Stepwise changes to a nanobody that binds an antibiotic biosynthesis monooxygenase

The target is a bacterial antibiotic biosynthesis monooxygenase, shown here as a single chain: MAIVMVSDAGTDTVEQYDQIINQLDEAGYGNPQGRLSHTAALKDNGSYFVVDVWESAEDLERFAQVLVPLIEAVGGVAPDLKISPLHSMINGR
The starting binder is a nanobody, numbered, like the target, sequentially from its first residue: QVQLVESGGGLVQPGGSLRLSCAASGFYLFIYENYWVRQAPGKGPEWLSHMSLSGSTKKYTDSVKGRFTISRDNAKNTLYLQMNSLKPDDTAVYYCVAEFPGTEGTQYWGQGTQVTVSS

The two are predicted to dock like this:
Amino acid sequence: MAIVMVSDAGTDTVEQYDQIINQLDEAGYGNPQGRLSHTAALKDNGSYFVVDVWESAEDLERFAQVLVPLIEAVGGVAPDLKISPLHSMINGR
Amino acid sequence: QVQLVESGGGLVQPGGSLRLSCAASGFYLFIYENYWVRQAPGKGPEWLSHMSLSGSTKKYTDSVKGRFTISRDNAKNTLYLQMNSLKPDDTAVYYCVAEFPGTEGTQYWGQGTQVTVSS
Repeated sequence: MAIVMVSDAGTDTVEQYDQIINQLDEAGYGNPQGRLSHTAALKDNGSYFVVDVWESAEDLERFAQVLVPLIEAVGGVAPDLKISPLHSMINGR
Repeated sequence: QVQLVESGGGLVQPGGSLRLSCAASGFYLFIYENYWVRQAPGKGPEWLSHMSLSGSTKKYTDSVKGRFTISRDNAKNTLYLQMNSLKPDDTAVYYCVAEFPGTEGTQYWGQGTQVTVSS
């Protein structure tokens, strides 16, 4: 079952986000299996939040095992995840 | 090689304290919902306490609220349960549980550690 995942990075910085993205790309996880979309948004405090859509919670869980060490390596803290079933997804042009 | 291992159980007198540890290997506790569950002989499991991924939310069942404290050390990948003012009714096998958010995910259980409260 497809899911929507929302994750608020708290006070982790956009620079840490960029480092994580680069490290994911270097490790071959730039396009992880089952991630349908990834959106990161800037917060007023210099941090970010993420909204993803995944084909399944299992795909997300598998990816998280790769992601968490990278978050810690840049000094970040793994955030709470808010996960709900996908009800509707409308893509732009 | 995914594993949860509880330790710190033992025999203690009423009114005493114990600190349980749950060390995880093969996965990171803080991407999961963390729980402490106990099972006394002849009873069903009792879900005592819950900690969210970030640790910002901690919940307790009424029977242990004010006496037990859940905590986690992310650097050591270890969950703790501080148990104070122990009673004979707290005698049980204690398990740590890690459950991925969204309820369709993976749930891992340790083997359990025995706590016995007896004079």
Every structure and every binding effect described here is computed; none has been measured.

Step 1 tries L53N/S54D on the starting design. In our computational screen, L53N/S54D was predicted to weaken binding. Both residues sit in CDR2. In the starting design, Leu53 packs against Leu81 of the target and its backbone hydrogen-bonds to the target's Asp80. Ser54 also hydrogen-bonds to Asp80, through both its backbone and its side chain. The model gives no reliable placement for Asn53 or Asp54, so the contacts do not explain the loss, and the two changes cannot be judged separately. The starting design remains the baseline.

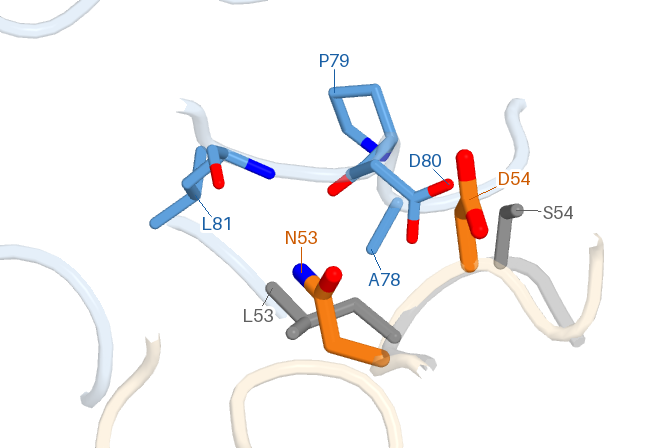
Close-up of L53N/S54D laid onto the earlier design's pose, with the old side chains in gray, the new ones in orange, and target residues Ala78, Pro79, Asp80 and Leu81 in blue. These views use one predicted model apiece and draw its polar contacts as dashes; the text counts only contacts that most of the models share.

Step 2 moves to CDR3 with F100L/T103S. Introducing F100L/T103S is predicted to raise binding to the target, and by a large margin. Phe100 packs on Leu60, Glu61 and Ile83 of the target, while Thr103 has no steady contact. After the change, the whole binder shifts in its modelled pose. Leu100 now packs on Ala57 and Glu58, on a target helix, and Ser103 makes only marginal contact with the same pair. In CDR1, Tyr28 gains Gln65, and Phe30 gains Pro79 and Leu81. The price is the hydrogen bond from Tyr32 to Gln65 and both of those from Ser54 to Asp80. A smaller, non-aromatic side chain at 100 may permit the new pose, but the share owed to T103S is unknown. This design becomes the baseline.

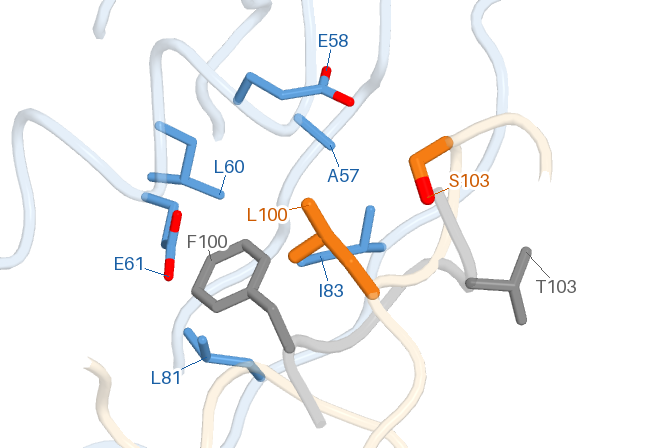
Close-up of F100L/T103S, with target residues Ala57, Glu58, Leu60, Glu61, Leu81 and Ile83.

Step 3 returns to CDR2 with L53W. Once L53W is introduced, the predicted interaction between this binder and the target weakens sharply. In the baseline, Leu53 packs on Leu81 and Ile83, two hydrophobic residues on a target strand. Tryptophan is also hydrophobic but much larger, and its bulk may be hard to fit here. That is only an inference, because the model does not settle on a position for Trp53. The baseline stands.

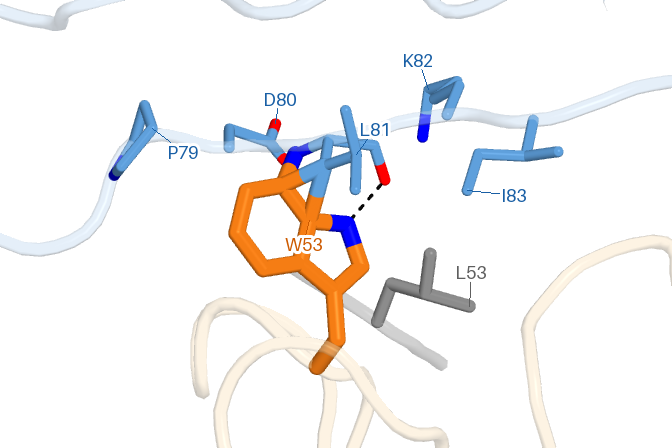
Close-up of L53W, with target residues Pro79, Asp80, Leu81, Lys82 and Ile83.

Step 4 puts a different side chain at the same position, L53M. In our computational screen, L53M was predicted to weaken binding, again by a wide margin. Methionine is hydrophobic and close to leucine in size, so it might be expected to keep the packing on Leu81 and Ile83. The model finds no dependable pose for it, and nothing in the contacts shows why so mild a substitution costs so much. The baseline is unchanged.

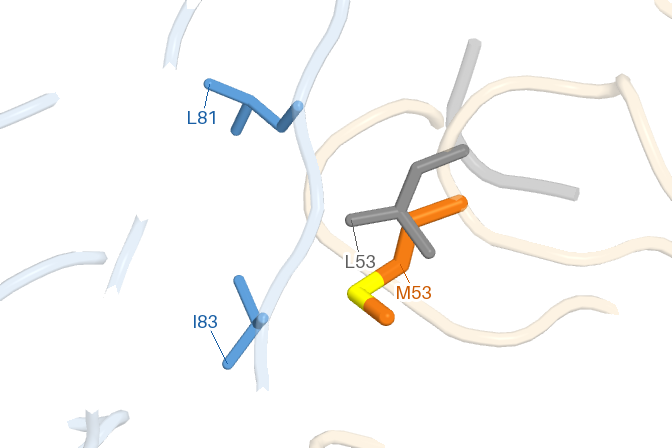
Close-up of L53M, with target residues Leu81 and Ile83.

Step 5 tests a charged side chain there, L53K. Introducing L53K is predicted to lower binding to the target, with a large loss. Lysine would bring a positive charge to the place where Leu53 packs on Leu81 and Ile83. Neither of those residues can pair with the charge, which probably counts against it, although the pose of Lys53 is itself uncertain. The baseline stays as it was.

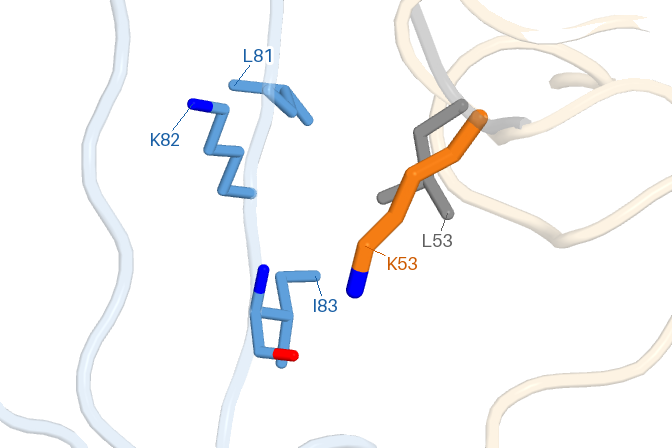
Close-up of L53K laid onto the earlier design's pose, with target residues Leu81, Lys82 and Ile83.

Step 6 combines a CDR1 change with a CDR3 change, Y32F/L100I. Once Y32F/L100I is introduced, the interaction between this binder and the target is predicted to weaken greatly. In the baseline, Tyr32 packs on Glu61 of the target helix, and Leu100 packs on Ala57 and Glu58. Phenylalanine lacks tyrosine's hydroxyl, while isoleucine has the same size as leucine but a different branching. Neither new residue is placed with confidence, so the contacts cannot say which change does the harm. The pair is not carried forward.

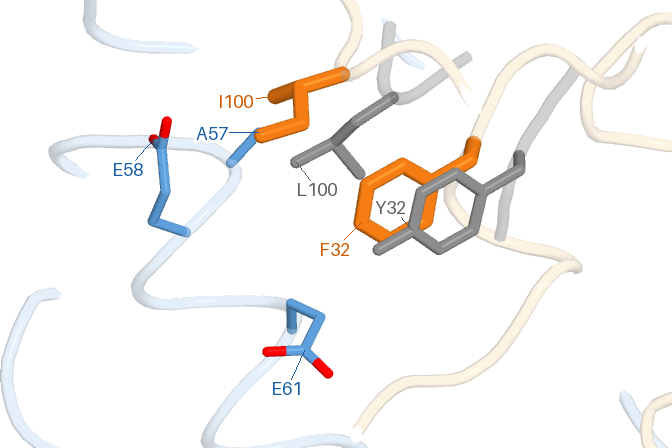
Close-up of Y32F/L100I, with target residues Ala57, Glu58 and Glu61.

Step 7 changes the CDR2 serine to an aromatic residue, S54F. In our computational screen, S54F was predicted to weaken binding, and the effect is large. Ser54 packs on the target's Asp80. Phe54 leaves Asp80 and makes only glancing contact with Ile83 and Ser84, while neighboring Leu53 loses its packing on Leu81. Tyr28 picks up Ala64, which does not make up the difference. A large, greasy ring is probably a poor partner for the charged Asp80. The baseline keeps Ser54.

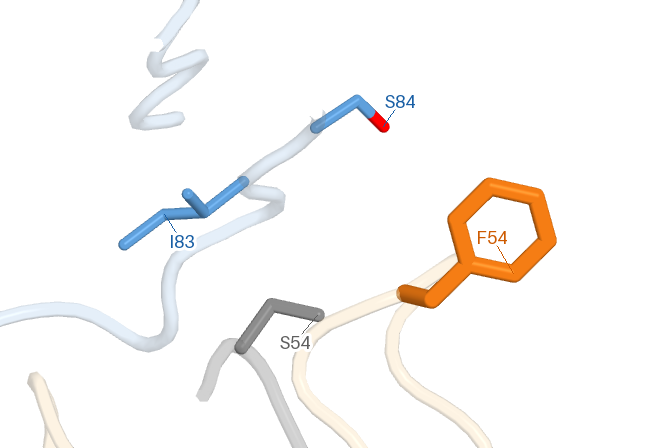
Close-up of S54F, with the old binder laid onto the new pose and target residues Ile83 and Ser84 drawn.

Step 8 changes both CDR2 positions, L53W/S54K. Introducing L53W/S54K is predicted to lower binding to the target, again by a wide margin. Leu53 packs on Leu81 and Ile83, and Ser54 on Asp80. A lysine at 54 could in principle attract Asp80, but the target's own Lys82 lies next in sequence and would repel it. No trustworthy pose emerges for either new side chain. Since L53W is already predicted to be costly alone, this step says little about S54K. The baseline holds.

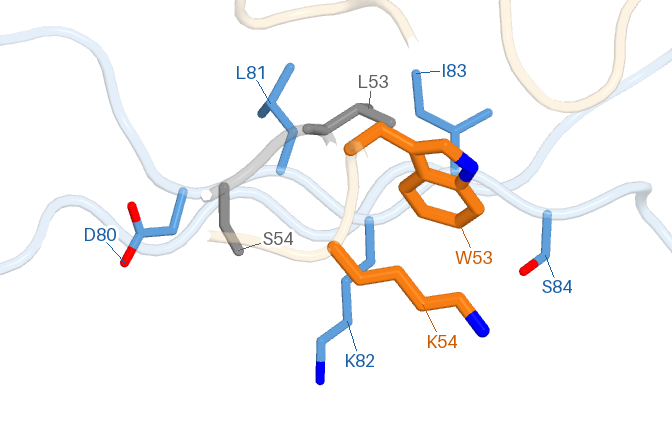
Close-up of L53W/S54K laid onto the earlier design's pose, with target residues Asp80, Leu81, Lys82, Ile83 and Ser84.

Step 9 turns to CDR3 with L100K. Once L100K is introduced, the predicted interaction between this binder and the target weakens severely. Leu100 packs on Ala57 and Glu58. A lysine might seem suited to the acidic Glu58, yet the model gives no clear position for it and shows no salt bridge. Exchanging a hydrophobic side chain for a charged one probably sacrifices packing. Leu100 stays in the baseline.

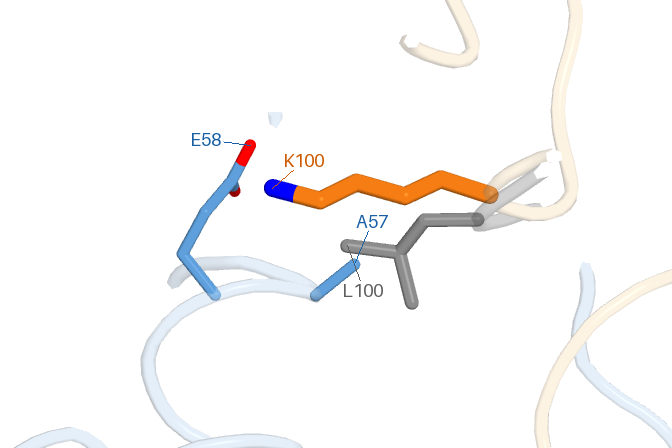
Close-up of L100K laid onto the earlier design's pose, with target residues Ala57 and Glu58.

Step 10 trims a CDR1 aromatic residue, Y28S. In our computational screen, Y28S was predicted to weaken binding by a large amount. Tyr28 packs on Gln65 and Val68, both on the target helix. Serine is small and has no ring, so it likely leaves much of that surface uncovered, though its own pose is not resolved with confidence. The baseline keeps Tyr28.

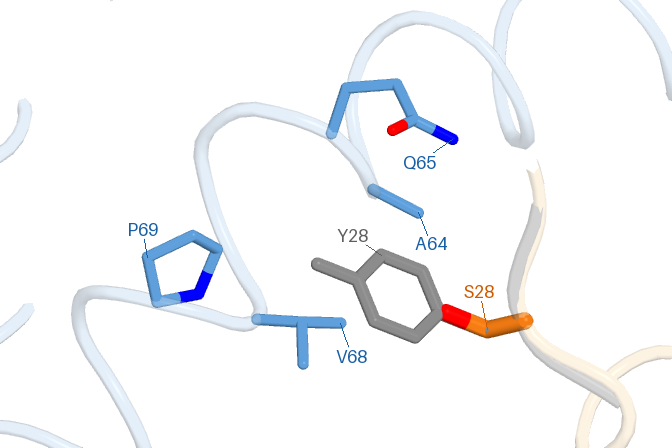
Close-up of Y28S laid onto the earlier design's pose, with target residues Ala64, Gln65, Val68 and Pro69.

Step 11 tries an uncharged polar residue in CDR3, L100Q. Introducing L100Q is predicted to lower binding to the target, and the drop is large. Glutamine is not far from leucine in size but is polar, and the model cannot place it reliably against Ala57 and Glu58. As lysine also fares badly here, polarity itself, and not only charge, may be the difficulty. The baseline does not change.

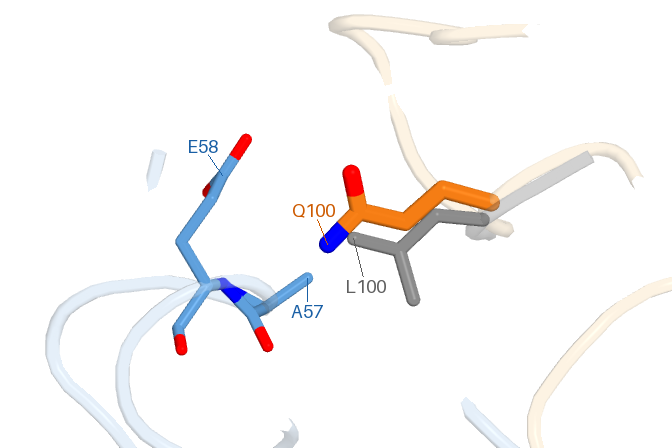
Close-up of L100Q laid onto the earlier design's pose, with target residues Ala57 and Glu58.

Step 12 pairs CDR1 and CDR3 again, Y32W/L100K. Once Y32W/L100K is introduced, the interaction between this binder and the target is predicted to weaken markedly. Tyr32 packs on Glu61, and Leu100 on Ala57 and Glu58; neither replacement has a confident pose. L100K alone is already predicted to be very costly, so the effect of Trp32 remains hidden. The baseline is kept.

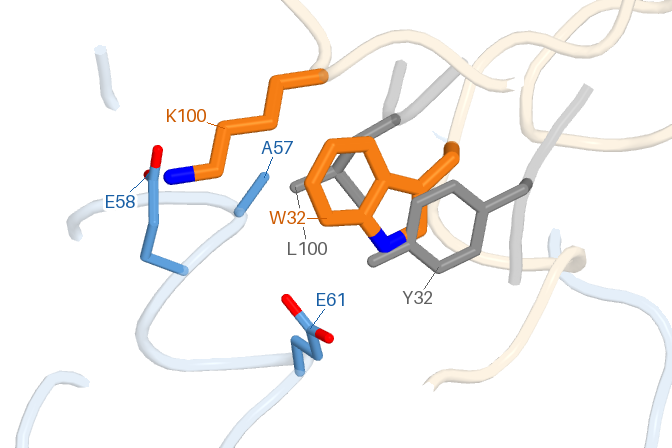
Close-up of Y32W/L100K, with target residues Ala57, Glu58 and Glu61.

Step 13 joins a CDR2 change to a CDR3 change, S54D/G102F. In our computational screen, S54D/G102F was predicted to strengthen binding. Ser54 packs only on Asp80. Asp54 packs on Asp80, Leu81 and Lys82, forms a salt bridge with Lys82, and shares a backbone-to-backbone hydrogen bond with Leu81. Gly102, which has no side chain and hardly meets the target, becomes a phenylalanine packed on Met1, Ile3, Ile83, Ser84 and Pro85. Pro101 loses its contact with Ile83. The opposite charges at 54 and the added hydrophobic surface at 102 both plausibly help, but their shares cannot be separated. This design is the new baseline.

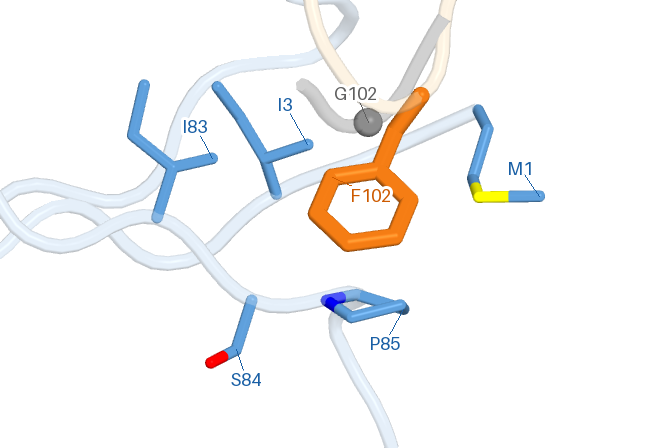
Close-up of G102F, with target residues Met1, Ile3, Ile83, Ser84 and Pro85.

Step 14 revisits CDR2 with L53N. Introducing L53N is predicted to leave binding to the target about the same. Leu53's packing on Leu81 and Ile83 gives way to a hydrogen bond from the Asn53 side chain to the backbone of Leu81. Elsewhere, Ile31 gains packing on Glu61 and Asn74 a hydrogen bond to Asp80, while Phe30 loses Pro79 and Asp54 loses both its packing on Asp80 and its salt bridge with Lys82. These gains and losses may roughly cancel. Without a predicted gain, the change is not adopted, and Leu53 stays in the baseline.

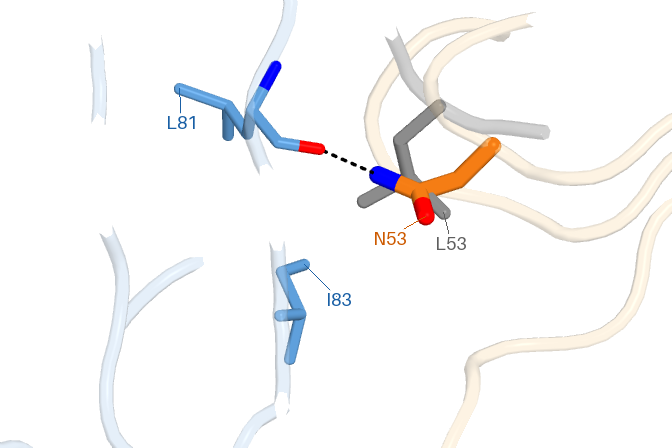
Close-up of L53N, with target residues Leu81 and Ile83.

Step 15 restores the original CDR3 aromatic residue, L100F. Once L100F is introduced, the predicted interaction between this binder and the target weakens greatly. Leu100 now packs on Ala57, Glu58 and Glu61. Phe100 reaches Ala57, Leu60, Glu61 and Ile83 instead, Pro101 regains Ile83, and Ser103 hydrogen-bonds to Glu58. In CDR1, however, Tyr28 loses Gln65 and Phe30 loses Leu81. The larger ring may disturb that side of the interface, but the contact changes alone do not account for so large a drop. The baseline retains Leu100.

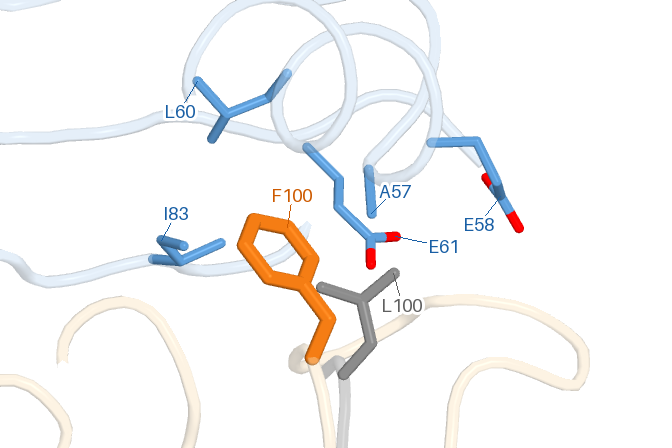
Close-up of L100F, with target residues Ala57, Glu58, Leu60, Glu61 and Ile83.

Step 16 replaces two CDR1 aromatics, F30I/Y32I. In our computational screen, F30I/Y32I was predicted to weaken binding by a wide margin. Phe30 packs on Val68, Ala78, Pro79 and Leu81, and Tyr32 packs on and hydrogen-bonds to Glu61. Isoleucine is smaller than either aromatic and cannot form tyrosine's side-chain hydrogen bond, which probably matters at 32. With both poses uncertain, the loss cannot be divided between the positions. The baseline is unaltered.

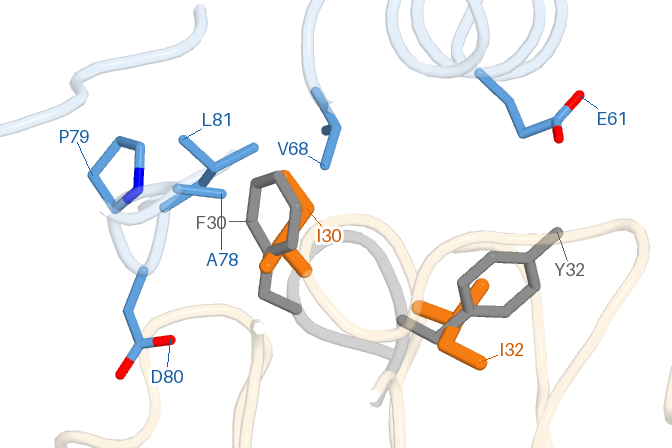
Close-up of F30I/Y32I, with target residues Glu61, Val68, Ala78, Pro79, Asp80 and Leu81.

Step 17 places a basic residue in CDR1, Y32R. Introducing Y32R is predicted to raise binding to the target. Tyr32's packing and hydrogen bond with Glu61 are replaced by a salt bridge from Arg32 to the same residue. In CDR3, Pro101 gains packing on Ile83 and Ser103 a hydrogen bond to Glu58. Matching a positive side chain to the acidic Glu61 is the likely benefit. This design becomes the baseline.

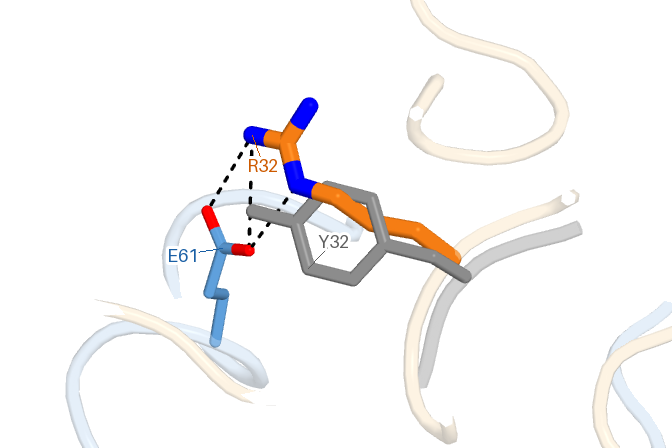
Close-up of Y32R, with target residue Glu61.

Step 18 shortens the CDR3 leucine, L100V. Once L100V is introduced, the interaction between this binder and the target is predicted to weaken substantially, a large loss. Leu100 packs on Ala57, Glu58 and Glu61; Val100 keeps only Glu58. Phe30 loses Pro79, Leu53 loses Leu81, and Pro101 loses Ile83. New polar contacts appear, with Arg72 forming a salt bridge and Asn74 a hydrogen bond to Asp80, and Asp54 packing on Lys82, but they do not compensate. Valine is hydrophobic yet smaller, and probably covers too little of the helix. The baseline is not replaced.

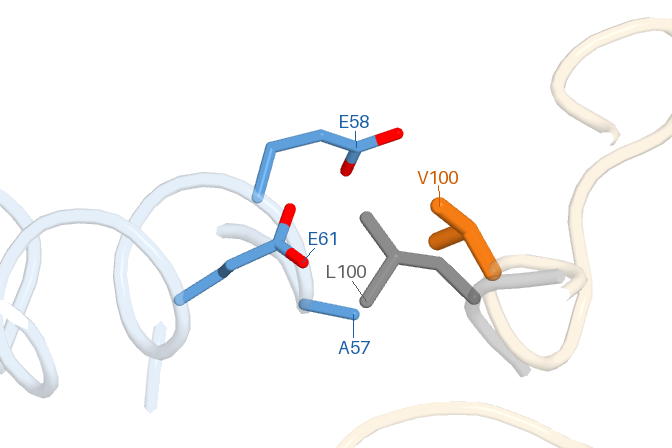
Close-up of L100V, with target residues Ala57, Glu58 and Glu61.

The best design overall is therefore the one from step 17, which carries Y32R, S54D, F100L, G102F and T103S and is predicted to bind far better than the starting design: QVQLVESGGGLVQPGGSLRLSCAASGFYLFIRENYWVRQAPGKGPEWLSHMSLDGSTKKYTDSVKGRFTISRDNAKNTLYLQMNSLKPDDTAVYYCVAELPFSEGTQYWGQGTQVTVSS

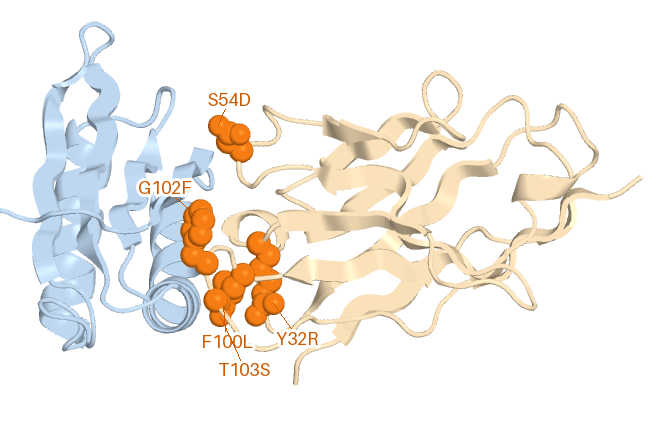
The whole final complex, with the target in pale blue, the binder in pale orange, and the side chains that differ from the starting design as orange spheres.

Taken together, the predictions favor a binder that covers the target's helix and neighboring strand with hydrophobic side chains and places charges only where the target offers an opposite one. Position 100 is the most exacting. Leucine is favored against Ala57, Glu58 and Glu61, while phenylalanine, valine, lysine and glutamine are each predicted to be far worse; isoleucine was tried only alongside Y32F and stays unsettled. Position 102 appears to want a large hydrophobic side chain such as phenylalanine, which can reach Met1, Ile3, Ile83 and Pro85, though it was tested only together with S54D.

In CDR1, position 28 favors tyrosine over serine, for packing on the helix around Gln65 and Val68. Phe30 spans Val68, Ala78, Pro79 and Leu81 and seems worth keeping, but its one replacement came with a second change. Position 32 favors arginine, whose positive charge answers Glu61.

In CDR2, position 53 suits leucine, and asparagine is predicted to do about as well in the later baseline. Tryptophan, methionine and lysine are best avoided, although no single property explains all of these results. Position 54 appears to suit aspartate, which can pair with Lys82, but context matters: the same residue was part of a losing pair in the starting design and a winning pair later. Phenylalanine there is predicted to be harmful, and lysine was never tested alone.